The starting design is a 63-residue minibinder with two helices joined by a loop. Its target is a bacterial SpoIIAA-like protein, and at the outset the modelling cannot place it on that target with any certainty.

Target: MTTPTKSGFDILPGYDGAVIAISAKGHITADDYEKTLTPLVEERIASFGKIRFLYILGPEFQSFSAGAAFDDARLGLSHLGDFERIAVVTDIDWISWGMRLFAPLIPAPVRVLPVDAIEDAKAWISAD

Starting binder: LSREERIRRVYARFGPIVYFVEMALEQAVENSPENSDEEEEEAEEAFEDFIDLMEEILERLEQ

Each step alters the current lead, meaning the best design so far, and is compared with it. All structures here are computed, as is every verdict on whether a change helps, hurts or maintains binding; nothing is measured.

The first step, E4A, leaves predicted binding about the same. It trades a charged glutamate near the start of the binder's first helix for a small, helix-friendly alanine. Neither version settles into a reliable position on the target, so there are no contacts to interpret, and the starting design remains the current lead.

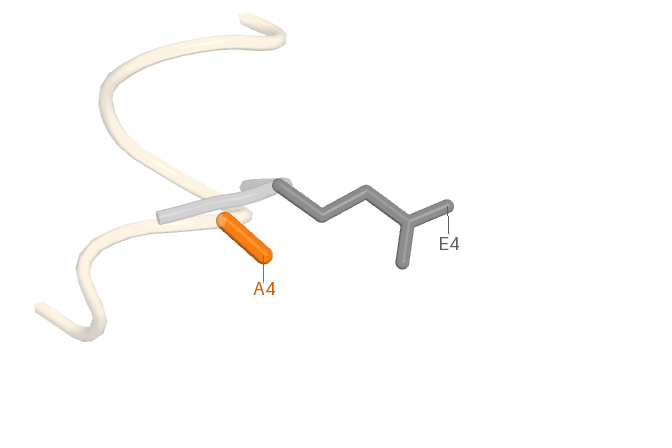
E4A, with the old binder laid onto the new pose and no target residue near enough to draw; close-ups show old side chains in gray, new ones in orange and target residues in blue. Each close-up shows one of several predicted models, with close polar atoms joined by dashes; the text counts only contacts that most of the models share.

A28K together with E42D scores below the current lead. The first helix gains a long, positively charged side chain, while an acidic one in the second helix gets shorter. With the binder's placement still uncertain, contacts cannot explain the decline, and neither change can be blamed individually. Both are dropped.

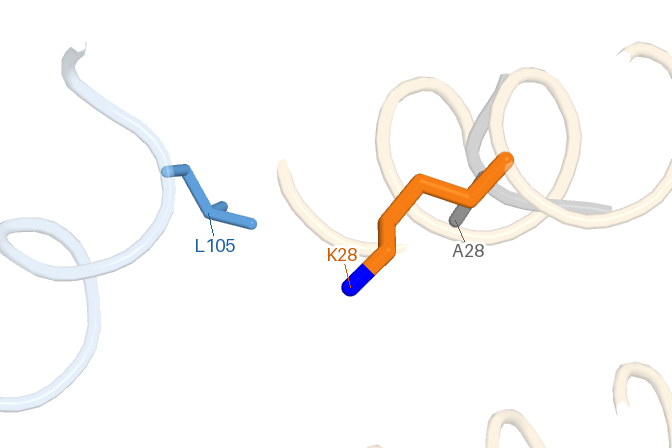
A28K, with the old binder laid onto the new pose, shown with target Leu105.

V21F is predicted to strengthen binding greatly. With valine at this position in the first helix, the binder has no dependable placement. With phenylalanine it takes up a defined one, and the new ring rests against Ala69 and Phe70 on a target helix. The likely reason is that a large, flat, hydrophobic side chain reaches a nonpolar surface that short, branched valine cannot cover, giving the binder an anchor. This design becomes the current lead.

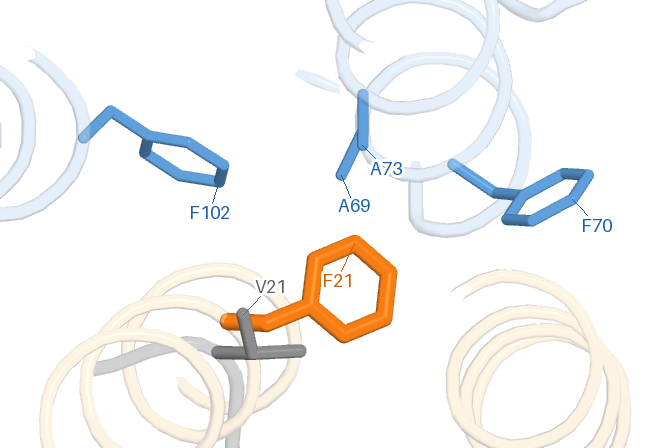
V21F, shown with target Ala69, Phe70, Ala73 and Phe102.

Next comes A28Q, which is predicted to weaken binding. The binder's Ala28, late in the first helix, sits against target Ser65 and Ala66, where a loop runs into a helix. Glutamine gives up those contacts and only grazes target Ser63, Phe64 and Trp94. Elsewhere, binder Phe20 loses target Phe102, and binder Pro33 loses target His27. This suggests that the longer side chain does not fit and nudges the rest of the interface out of position. Alanine stays.

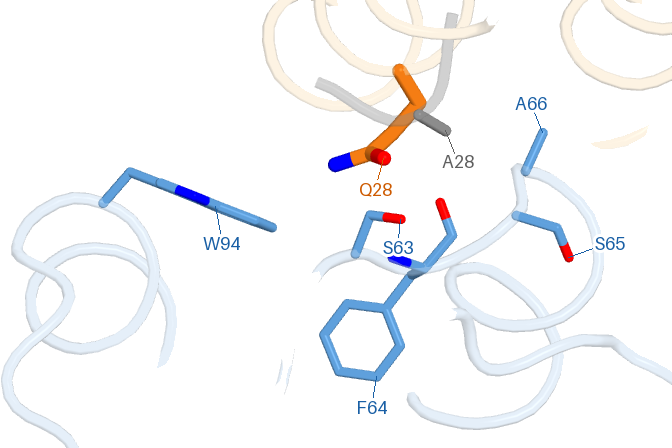
A28Q, shown with target Ser63, Phe64, Ser65, Ala66 and Trp94.

With A28W, the design scores far below the current lead. Alanine's contacts with target Ser65 and Ala66 give way to a complex that can no longer be modelled reliably. Tryptophan is the bulkiest side chain, and it probably has no room where a methyl group already reaches the target. The change is discarded.

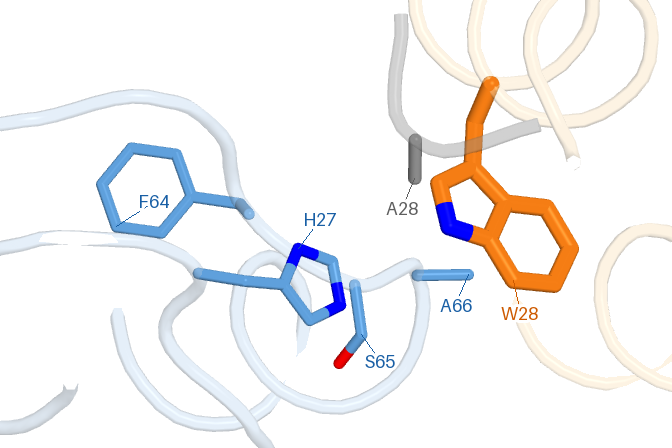
A28W, shown with target His27, Phe64, Ser65 and Ala66.

Pairing E34G with S36D makes no clear difference to predicted binding. Both positions lie in the binder's connecting loop, and neither keeps a lasting contact with the target before or after. The pair adds backbone flexibility and moves a negative charge along the loop, to no apparent benefit, so the current lead stands.

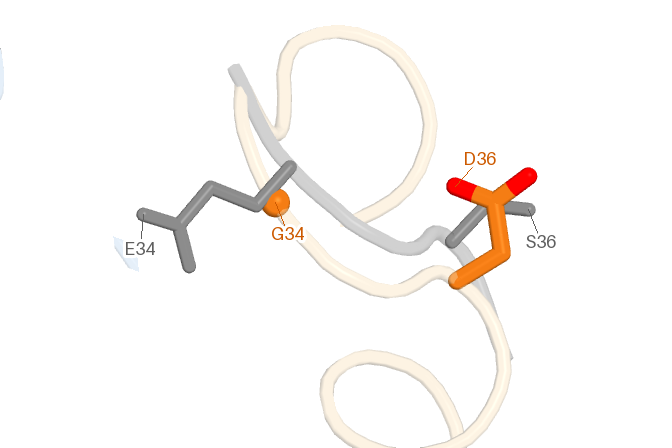
E34G and S36D, with no target residue close enough to draw.

Y19E scores above the current lead. This position is in the binder's first helix, but neither tyrosine nor glutamate touches the target consistently, so the contacts do not account for the gain. Glutamate generally suits an exposed helical position, and an effect on the binder itself is possible, though that is a guess. The change is carried forward alongside V21F.

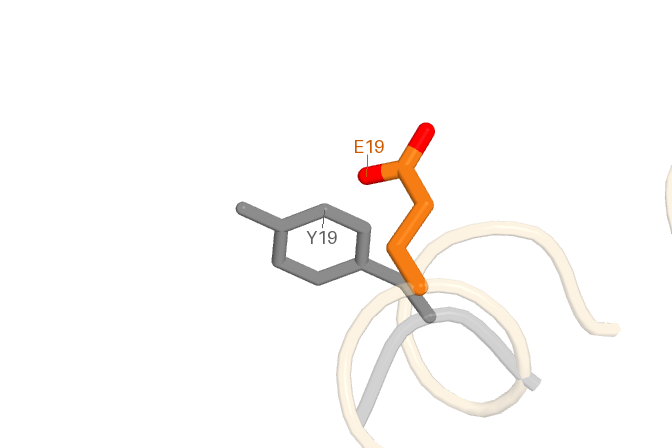
Y19E, with no target residue within drawing range.

A28D is predicted to weaken binding severely. Aspartate still touches target Ser65, and it replaces alanine's packing against target Ala66 with a hydrogen bond to that residue's backbone. Meanwhile, binder Glu39 loses its own bond to the Ala66 backbone, binder Glu42 loses its bond to Ser65, and binder Pro33 parts from target His27. Plausibly, a further carboxylate in this tight space competes with the two glutamates and repels them. A new hydrogen bond can cost more than it brings, and Ala28 is retained.

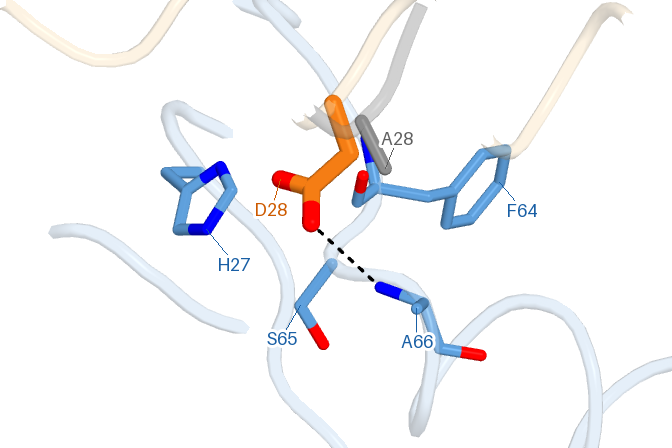
A28D, shown with target His27, Phe64, Ser65 and Ala66.

In the second helix, L53F scores below the current lead. Leucine lies along a target helix, touching Phe70, Ala73, Arg74 and Leu77. Phenylalanine keeps those contacts apart from Ala73, which binder Phe21 picks up instead. Binder Glu42 also stops packing against target Gly67, and binder Phe50 comes away from target Phe102. The rigid ring seems to follow this surface less well than leucine and to shift its neighbors, so leucine is kept.

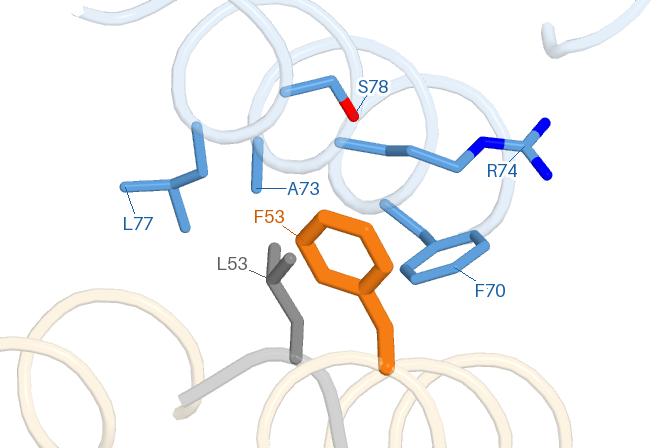
L53F, shown with target Phe70, Ala73, Arg74, Leu77 and Ser78.

The combination of M23F and Q27H is predicted to strengthen binding. These binder positions are a turn apart in the first helix, and both lie against target Trp94 before and after. Two flexible side chains become rings, which may offer tryptophan's broad face a better-fitting surface. The gain comes even though binder Glu39 loses its hydrogen bond to the backbone of target Ala66. Neither change is tested alone, so the credit belongs to the pair, and both join the current lead.

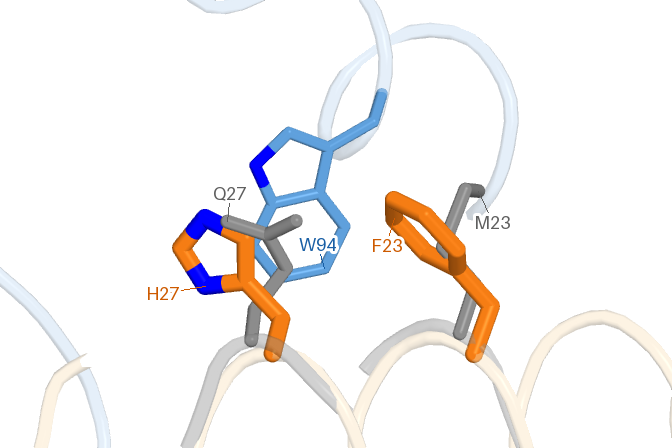
M23F and Q27H, shown with target Trp94.

F21T drops the design far below the current lead. Phenylalanine's packing against target Ala69 and Phe70 disappears, and the small, polar threonine merely brushes target Phe102. Across in the second helix, binder Phe50 and Leu53 both lose target Ala73. The ring therefore appears to help seat both helices, and it stays.

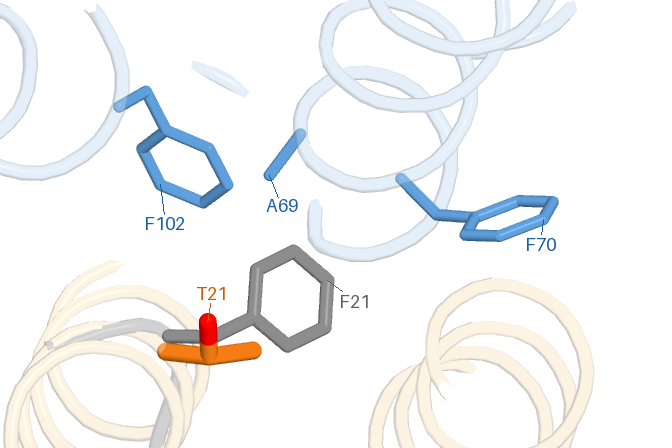
F21T, shown with target Ala69, Phe70 and Phe102.

F21V, a return to the original residue, is also predicted to weaken binding sharply. Like threonine, valine misses target Ala69 and Phe70 and makes only glancing contact with Phe102, while binder Phe50 and Leu53 again lose target Ala73. Binder Glu39 regains its bond to the target's Ala66 backbone, but that does not compensate. Valine is nonpolar and shaped much like threonine, so the shared problem is probably a lack of size and reach. Phe21 remains.

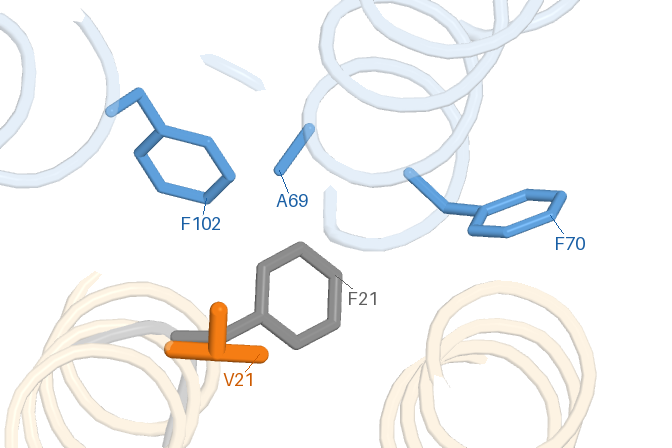
F21V, shown with target Ala69, Phe70 and Phe102.

A28M scores below the current lead. Methionine finds hydrophobic partners in target Phe64, Ala69 and Trp94, but gives up alanine's seat against Ser65 and Ala66. Its flexibility may let it fit more easily than tryptophan, yet the new contacts do not pay off. With polar, charged and nonpolar replacements all scoring lower, the simplest reading is that this spot suits a very small side chain. Alanine is kept.

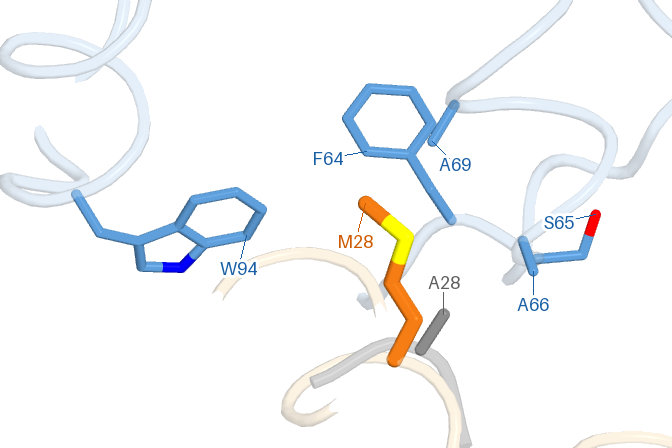
A28M, shown with target Phe64, Ser65, Ala66, Ala69 and Trp94.

Made together, L1M, R6K and I17Q are predicted to strengthen binding. Positions 1 and 6, at the binder's N-terminus and early in its first helix, have no persistent target contact in either form. Further along that helix, Ile17 lies against target Leu101, Phe102 and Leu105. Glutamine keeps the Phe102 contact and forms a hydrogen bond to the backbone of Leu101, while binder Phe14 now covers Leu105. Gaining a polar link while a neighbor takes over some hydrophobic packing is a plausible explanation, but I17Q is not isolated from its companions. All three are carried forward.

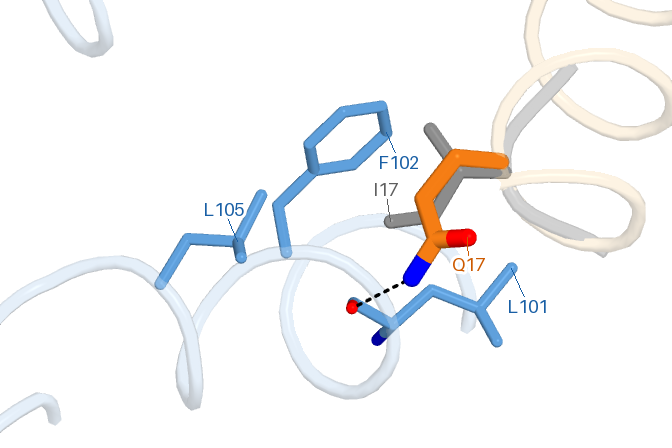
I17Q, shown with target Leu101, Phe102 and Leu105.

Predicted binding is essentially unchanged by E55L. The position is in the binder's second helix, and neither glutamate nor leucine engages the target in a sustained way. Extra hydrophobic surface has little to offer without a partner, and the change is not adopted.

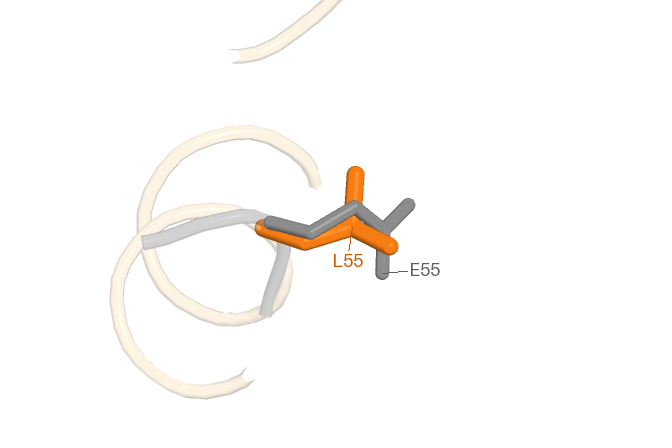
E55L, with no target residue near enough to appear.

E5Q with I57V scores about level with the current lead. Binder position 5, in the first helix, has no regular target contact with either residue. In the second helix, Ile57 lightly touches target Leu77 and Leu80, whereas the shorter valine just reaches Leu77. Binder Phe50 also loses target Phe70. The pair seems to affect little that is essential, but it brings no gain and is left out.

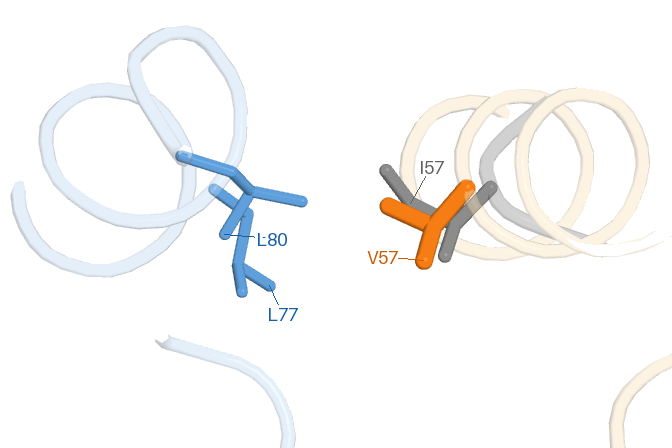
I57V, shown with target Leu77 and Leu80.

The best design overall carries L1M, R6K, I17Q, Y19E, V21F, M23F and Q27H. It scores far above the start, and its interface is predicted with confidence.

Final binder: MSREEKIRRVYARFGPQVEFFEFALEHAVENSPENSDEEEEEAEEAFEDFIDLMEEILERLEQ

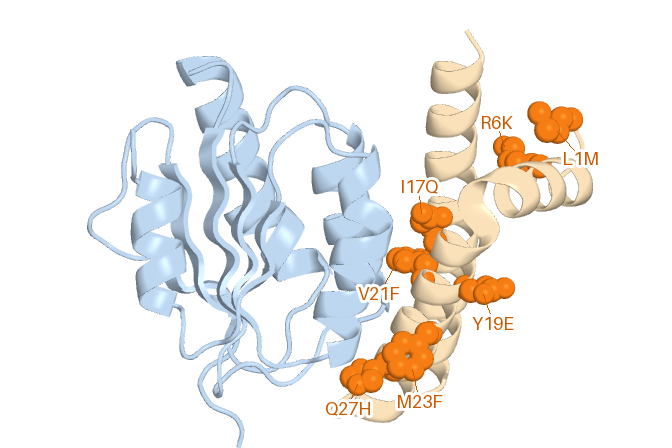
The whole final complex, with the target in pale blue, the binder in pale orange and side chains that differ from the start as orange spheres.

For this target, the predictions favor a largely hydrophobic face spread across both binder helices. The clearest requirement is a large side chain at binder position 21, where phenylalanine meets target Ala69 and Phe70. Binder Phe20 spans target Trp94, Trp97, Gly98, Leu101 and Phe102, while binder Phe23, Ala24 and His27 gather around Trp94, with the two rings favored as a pair. In the second helix, leucine is preferred over phenylalanine at position 53, along target Phe70, Ala73, Arg74 and Leu77. Beside it, binder Phe50 and Met54 both reach target Phe102, though they, like Phe20 and Ala24, are never varied.

Around target Ser65, Ala66 and Gly67, the models favor a close fit, with alanine at binder position 28 and hydrogen bonds supplied by binder Glu39 and Glu42. At the other end of the interface, binder Gln17 bonds to the backbone of target Leu101 and binder Phe14 covers target Leu105, an arrangement supported only as part of a combined step. Glutamate is also favored at binder position 19, for reasons the contacts do not reveal. The predictions argue against shrinking position 21 to valine or threonine, putting phenylalanine at 53, and adding bulk or charge at 28, even when the replacement makes attractive new contacts of its own.